A leucine on one of the target's helices lies at the heart of this site, where two helices of the starting binder meet it. The target is a TonB C-terminal domain-containing protein from Bacteroidales, and the binder is a 73-residue, three-helix minibinder.

Target sequence: MVVEVLNVVEDNVNLEQQDILSSEDNLKSAQNLTYAPPVAIEEEEESEQQIFTVVEKMPEFPGGQAALLKFLATSIKYPVIAQENGIQGRVTVSFVVNKDGSVVDAEVVRGVDPSLDKEALRVVGIMPKWSPGEQRGKPVRVKYTVPVTFRLQ

Starting binder: QIDISIEYIIEILERNQKKFKKLLKKNGKERKKIKQQYNQLEFLLMQAFADDDEEAIEEVQDLMDDFFDKYDR

Backbone model:
Amino acid sequence: MVVEVLNVVEDNVNLEQQDILSSEDNLKSAQNLTYAPPVAIEEEEESEQQIFTVVEKMPEFPGGQAALLKFLATSIKYPVIAQENGIQGRVTVSFVVNKDGSVVDAEVVRGVDPSLDKEALRVVGIMPKWSPGEQRGKPVRVKYTVPVTFRLQ
Amino acid sequence: QIDISIEYIIEILERNQKKFKKLLKKNGKERKKIKQQYNQLEFLLMQAFADDDEEAIEEVQDLMDDFFDKYDR
Repeated sequence: MVVEVLNVVEDNVNLEQQDILSSEDNLKSAQNLTYAPPVAIEEEEESEQQIFTVVEKMPEFPGGQAALLKFLATSIKYPVIAQENGIQGRVTVSFVVNKDGSVVDAEVVRGVDPSLDKEALRVVGIMPKWSPGEQRGKPVRVKYTVPVTFRLQ
Repeated sequence: QIDISIEYIIEILERNQKKFKKLLKKNGKERKKIKQQYNQLEFLLMQAFADDDEEAIEEVQDLMDDFFDKYDR
């Protein structure tokens, strides 16, 4: 039932509760793998540097998430050294979609190889502006994570 | 190493986007709410793909399918 998803996205639960793992209410099967809506970290509450994870209006890549993954896949330039050594894998990159839609603070969360990681950061860094996320009608900074896949034929 | 191909992931995302666009055309009264919920589900699905978490992918996609069924009338 989609109704339970609606409740989850409105509850303002953040990822830090999952990181702490102090029995985050180990509860509702309807909520167990969907991230509840973020609860903002209680620092300054809405400081200009505050970063959200799930908000009322999520940031959007131009054309949607399929377009996002296609952009990443078509923009990578397979590093020659990795190609010659048969190195492949999926690099996980996080970044912040800023209040103006610009992508900042890209970092590798799960790397494969220094050459692939560097290329993954490059392609994330050349993304066009996103539509920014919004909370309570105001643009906010939102953390986003994407896979950058390097596969050899 | 990599269990799910990027092409398969893109196919799933494209299929979901097409269904979403149809729901928006059908549901003018709740358009804002539907868009908000779809985008949150799509975000969660992307995070599950980024984590290579097959169980999470299935569960979020099931929630997405339930969402589509709720509004596909």

That leucine is the target's Leu69, flanked by Gln65, Ala66 and Lys70. The site also takes in a loop from Thr53 to Glu60 and strands carrying Arg90 and Tyr144 to Pro147. All structures and outcomes here come from computational prediction, with nothing measured. Each variant is compared with the parent sequence, the best design so far.

## Variant 1: position 40

Serine in place of Gln40, on the binder's second helix, is predicted to be deleterious. Glutamine rests against the target's Val54 and Met58 and hydrogen bonds to the backbone of Val55. Serine, probably too short to reach this loop, makes no lasting contact, and the binder shifts.

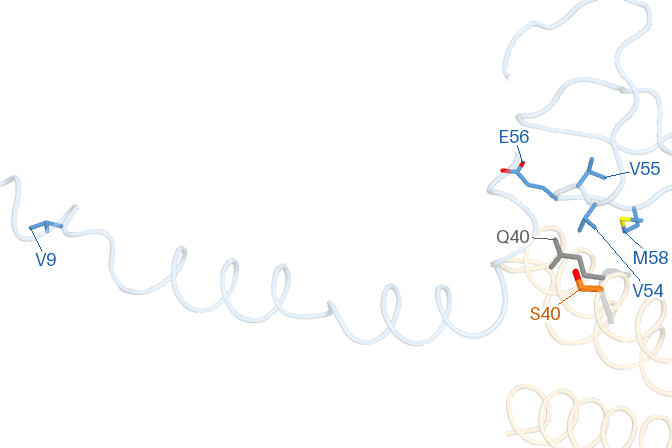
Serine in place of Gln40 near the target's Val54, Val55 and Met58, with the old side chain gray, the new one orange and target residues blue. These views use one predicted model apiece and draw its polar contacts as dashes; only those that persist from model to model count as bonds in the text.

## Variant 2: positions 13 and 44

With tyrosine in place of Leu13 and phenylalanine in place of Leu44, predicted affinity is higher. On the first helix, tyrosine covers the same target residues as leucine: Gln65, Ala66 and Leu69. On the second, Phe44 reaches the target's Val54, where leucine had no stable contact. Either ring could help by burying more surface, and both enter the parent sequence.

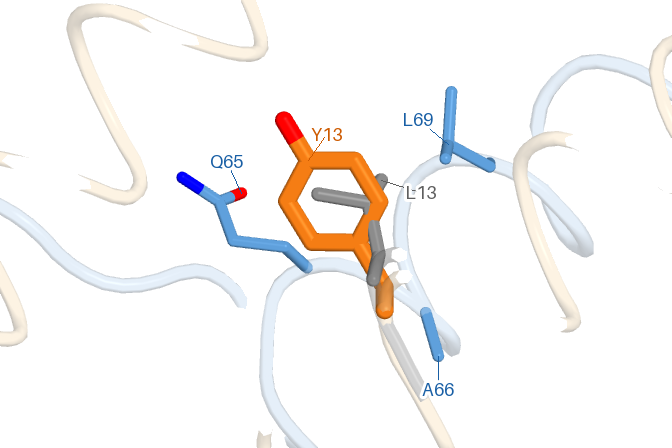
Tyrosine in place of Leu13, with the target's Gln65, Ala66 and Leu69.

## Variant 3: positions 36 and 67

Histidine in place of Gln36, together with serine in place of Phe67, lowers predicted affinity. Histidine keeps glutamine's contact with the target's Glu56, adds a hydrogen bond to its backbone and reaches Lys57, but the pose moves. Binder position 67, on the third helix, stays off the interface. Losing its ring might unsettle the binder's fold, though the edits cannot be separated.

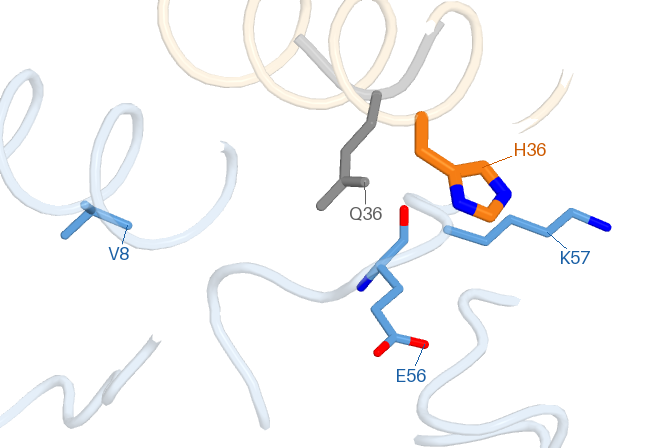
Histidine in place of Gln36, beside the target's Glu56 and Lys57.

## Variant 4: position 39

Leucine in place of Asn39 is predicted to be beneficial. Asparagine lies against the target's Met58, while leucine spans both Met58 and Glu60, and the binder's Lys35 gains a salt bridge to that glutamate. A nonpolar side chain is plausibly the better partner for methionine. Leu39 is carried forward.

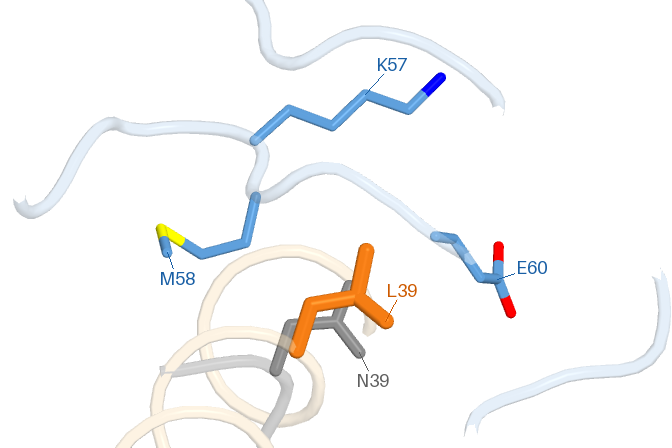
Leucine in place of Asn39, with the target's Lys57, Met58 and Glu60.

## Variant 5: position 42

Serine in place of Glu42 is predicted to be neutral. Glutamate leans on the target's Gln65, whereas serine only grazes Gln65 and Tyr144, so this second-helix contact seems to contribute little. The parent sequence stays.

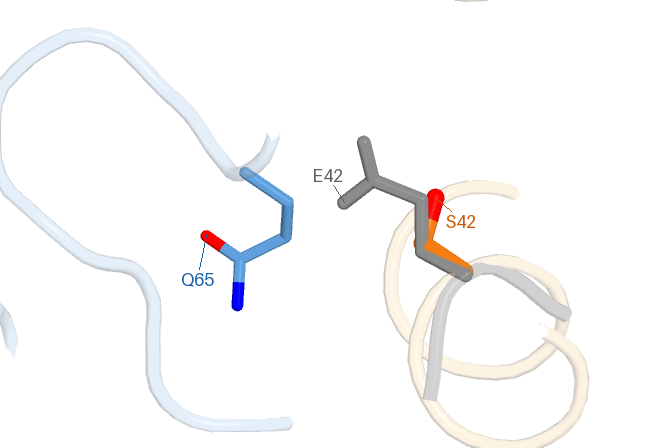
Serine in place of Glu42, near the target's Gln65.

## Variant 6: positions 3 and 43

Predicted affinity is much lower with lysine in place of Asp3 and leucine in place of Phe43. Binder position 3, in the opening loop, only brushes the target's Arg151 either way. Phe43 nestles among the target's Val54, Met58 and Tyr144, but leucine makes only faint contacts there and the binder shifts. An underfilled hydrophobic patch is the likelier cause, although lysine also brings a positive charge near the arginine.

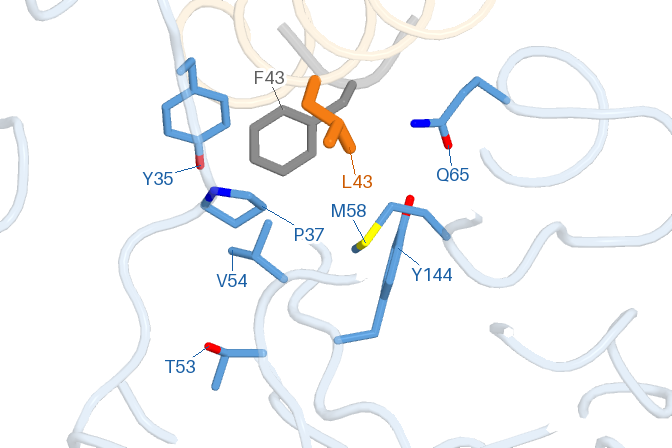
Leucine in place of Phe43, among the target's Val54, Met58, Gln65 and Tyr144.

## Variant 7: positions 6, 40, 49 and 56

Glutamine in place of Ile6, methionine in place of Gln40, lysine in place of Phe49 and methionine in place of Ala56 are together predicted to be strongly deleterious. Gln6 gives up isoleucine's hydrophobic contact with the target's Leu69. Met40 still meets the target's Val54 and Met58 but cannot keep the hydrogen bond to Val55. Lys49 touches the target's Pro147 while placing a like charge near Arg90, and Met56 finds the target's Leu27. The pose changes, and several edits could share the blame.

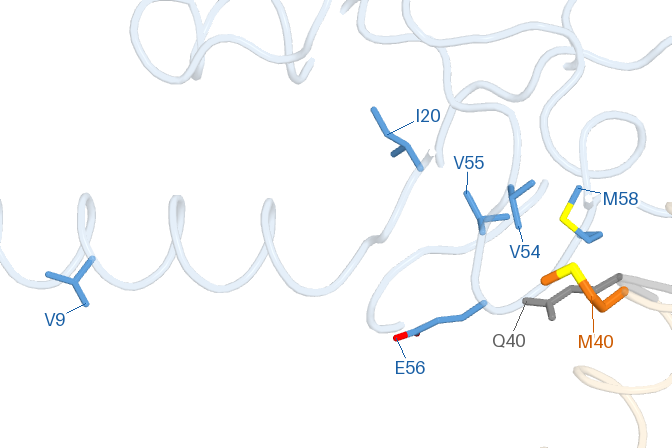
Methionine in place of Gln40, with the target's Val54, Val55 and Met58.

## Variant 8: position 49

Tyrosine in place of Phe49, on the second helix, leaves predicted affinity about the same. Phenylalanine just skims the target's Arg90. Tyrosine settles against Leu69, Arg90 and Pro147, with a backbone hydrogen bond to the arginine. However, the binder shifts and its Met46 loses the target's Tyr144 and Val146, which may cancel the gain.

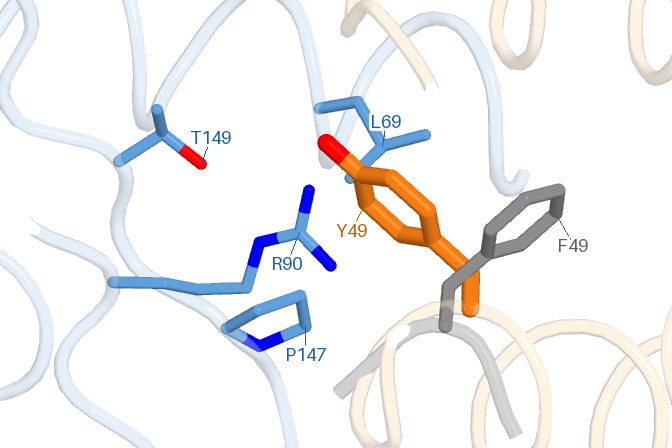
Tyrosine in place of Phe49, with the target's Leu69, Arg90 and Pro147.

## Variant 9: position 36

Arginine in place of Gln36 is predicted to be neutral. It extends glutamine's contact with the target's Glu56 to Lys57, but no salt bridge forms despite the nearby acid.

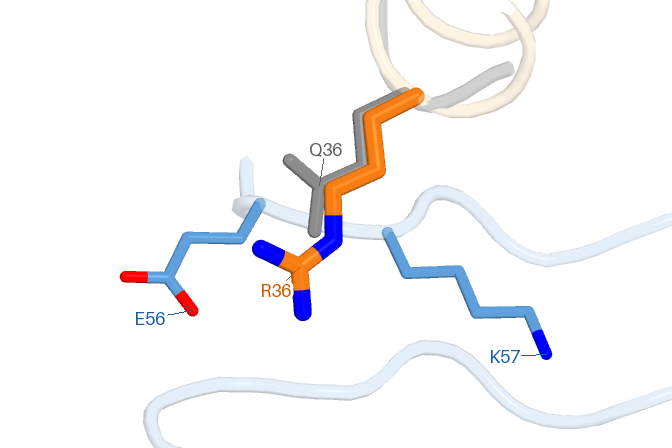
Arginine in place of Gln36, beside the target's Glu56 and Lys57.

## Variant 10: position 13

Tryptophan in place of Tyr13 sharply lowers predicted affinity. It touches the same target residues, Gln65, Ala66 and Leu69, so local contacts do not explain the drop. The larger ring may disturb how the second helix sits, since the binder's Gln40, Met46 and Ala50 lose some contacts while others form.

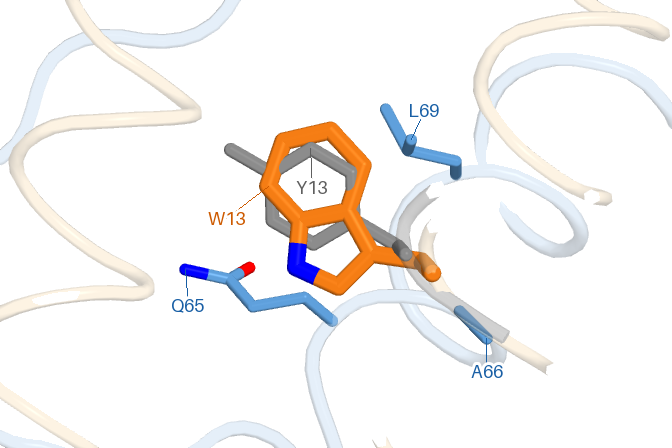
Tryptophan in place of Tyr13, with the target's Gln65, Ala66 and Leu69.

## Variant 11: positions 42 and 49

Combining serine in place of Glu42 with tyrosine in place of Phe49 is predicted to be neutral. Serine again loosens contact with the target's Gln65. Tyrosine regains its partners from variant 8 and also hydrogen bonds to the target's Thr149, but the pose shifts and the binder's Met46 again leaves the target's Tyr144.

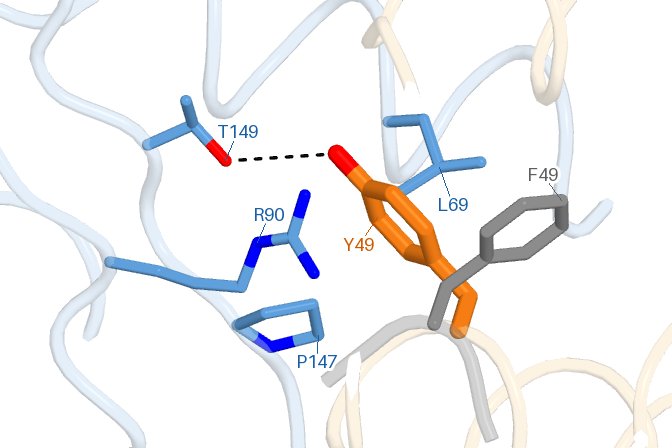
Tyrosine in place of Phe49, among the target's Leu69, Arg90, Pro147 and Thr149.

## Variant 12: positions 14, 40, 46 and 51

Isoleucine in place of Glu14, phenylalanine in place of Gln40, phenylalanine in place of Met46 and histidine in place of Asp51 give far lower predicted affinity. The complex cannot be modelled reliably, so the new contacts are unknown. In the parent sequence, Glu14 forms a salt bridge with the target's Lys70, Gln40 holds the target's loop, and Asp51 brushes its Arg110. Flexible Met46 fits among the target's Gln65, Leu69, Tyr144, Val146 and Pro147, where a rigid ring might clash, but no single edit can be blamed.

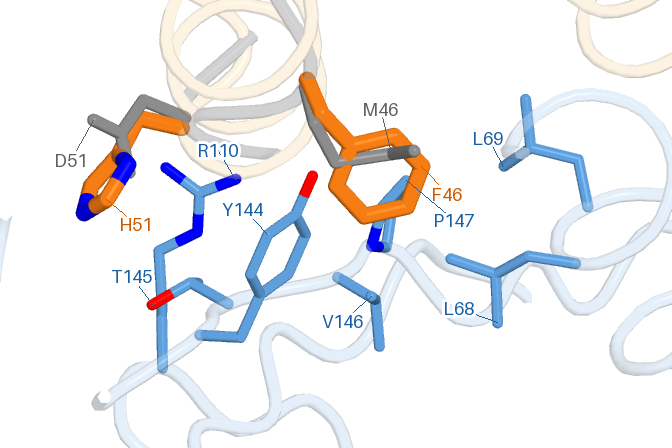
Phenylalanine in place of Met46 and histidine in place of Asp51, laid onto the parent's pose near the target's Leu69, Arg110 and Tyr144 to Pro147.

## Variant 13: position 42

Glutamine in place of Glu42 makes little difference to predicted affinity. It trades contact with the target's Gln65 for a glancing one with Tyr144. As with serine, the negative charge appears dispensable.

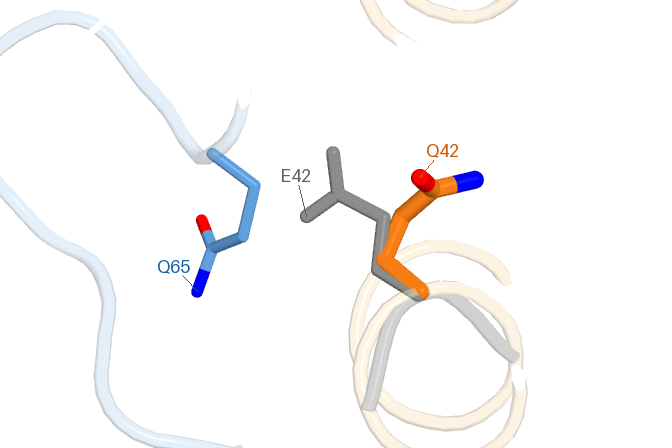
Glutamine in place of Glu42, near the target's Gln65.

## Variant 14: positions 23 and 49

Valine in place of Leu23, paired with tyrosine in place of Phe49, is predicted to be neutral. Binder position 23, on the first helix, stays clear of the target. Tyrosine repeats its contacts from variant 11, while the binder shifts and loses some hold on the target's Val54, Tyr144 and Val146.

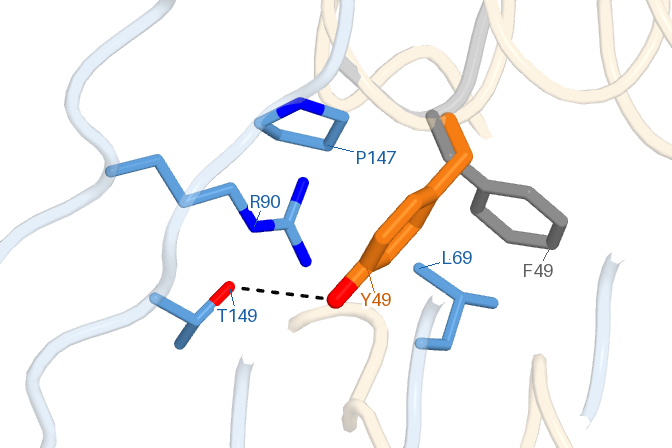
Tyrosine in place of Phe49, beside the target's Leu69, Arg90, Pro147 and Thr149.

## Variant 15: positions 6, 13, 40 and 50

Leucine in place of Ile6, phenylalanine in place of Tyr13, lysine in place of Gln40 and valine in place of Ala50 are jointly predicted to be beneficial. Leu6 and Phe13 preserve the old contacts around the target's Leu69. Lys40 abandons the target's Val54, Val55 and Met58 for Glu56, so glutamine's contacts are replaceable; unlike serine, lysine still reaches the loop.

Val50 loses alanine's backbone hydrogen bonds to the target's Thr92 and Arg110, but covers Thr145 as well as Val146 and Pro147. The binder's Phe49 also settles onto the target's Leu69 and Arg90. Better nonpolar packing may explain the gain, though no edit is isolated. All four join the parent sequence.

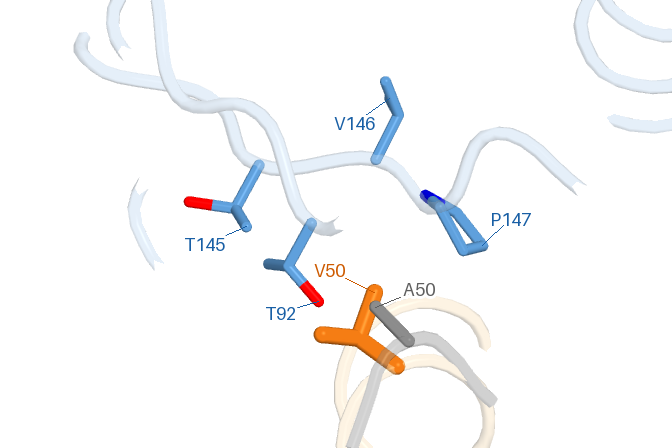
Valine in place of Ala50, with the target's Thr92, Thr145, Val146 and Pro147.

## Variant 16: positions 13 and 35

Predicted affinity holds steady with leucine in place of Phe13 and glutamate in place of Lys35. Leucine keeps the target's Gln65 and Ala66 but loses Leu69. Glu35 swaps a salt bridge with the target's Glu60 for one with Lys57, while remaining near Glu60's like charge. This loop offers a partner for either charge, and a ring at binder position 13 may be optional.

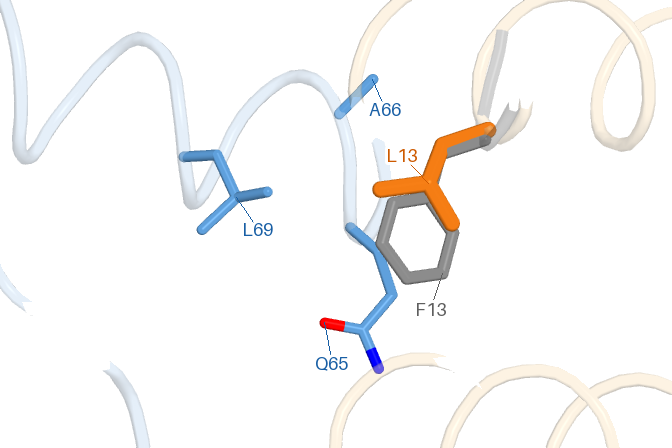
Leucine in place of Phe13, with the target's Gln65, Ala66 and Leu69.

## Variant 17: position 50

Asparagine in place of Val50 is predicted to be neutral. It keeps valine's contacts with the target's Thr145, Val146 and Pro147 and adds a hydrogen bond to the Thr145 backbone. That bond may just repay the cost of burying a polar group.

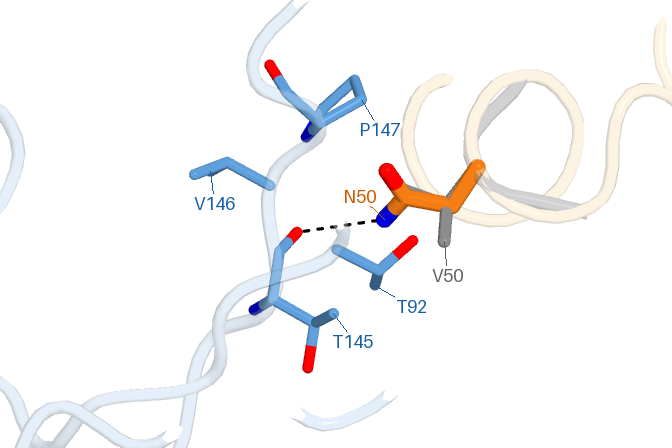
Asparagine in place of Val50, against the target's Thr145, Val146 and Pro147.

## Variant 18: positions 44 and 70

Tyrosine in place of Phe44 and tyrosine in place of the binder's Lys70 leave predicted affinity essentially unchanged. Either ring at position 44 only grazes the target's Val54, and position 70, on the third helix, remains outside the interface.

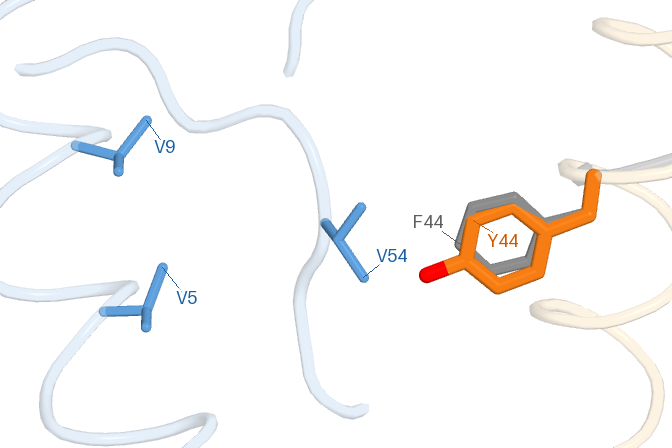
Tyrosine in place of Phe44, near the target's Val5, Val9 and Val54.

## The best design

Variant 15 is the best overall, with a confidently modelled interface and much higher predicted affinity than the start. It carries six new residues: Leu6, Phe13, Leu39, Lys40, Phe44 and Val50.

Final binder: QIDISLEYIIEIFERNQKKFKKLLKKNGKERKKIKQQYLKLEFFLMQAFVDDDEEAIEEVQDLMDDFFDKYDR

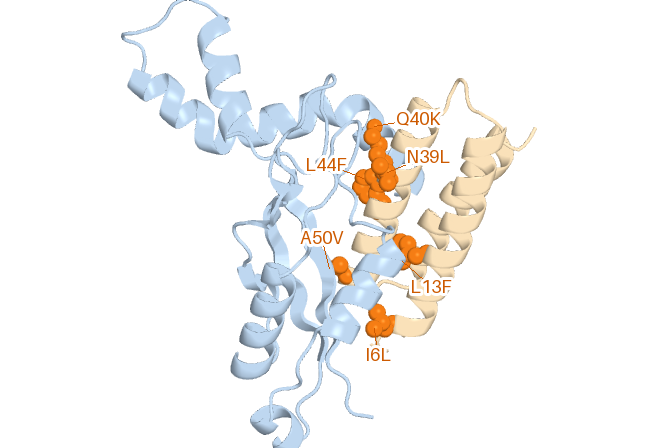
The whole final complex, with the target pale blue, the binder pale orange and side chains that differ from the start as orange spheres.

## What this target wants

The predictions favor a hydrophobic collar around the target's Leu69, built from binder positions 6, 10, 13, 46 and 49. The best design has aliphatic side chains at 6 and 10, methionine at 46, and single rings at 13 and 49. At the target's Met58, the predictions favor the binder's Leu39 and, with less direct evidence, Phe43. Position 50 accepts compact valine or asparagine against the target's strand, and position 40 seems to need a side chain that reaches the loop, such as glutamine or lysine.

Around this core, the binder's Glu14 and Lys35 pair with the target's Lys70 and Glu60, and its Gln17 and Gln47 hydrogen bond to target backbone, though none is tested alone. Binder positions 36 and 42 tolerate the polar swaps tried singly.

The clearest things to avoid are tryptophan at 13 and serine at 40. Leucine at 43, glutamine at 6, lysine at 49 and phenylalanine at 46 are also suspect, but appear only alongside other edits. Extra contacts alone do not ensure higher predicted affinity, especially when the binder shifts and gives up others to make them.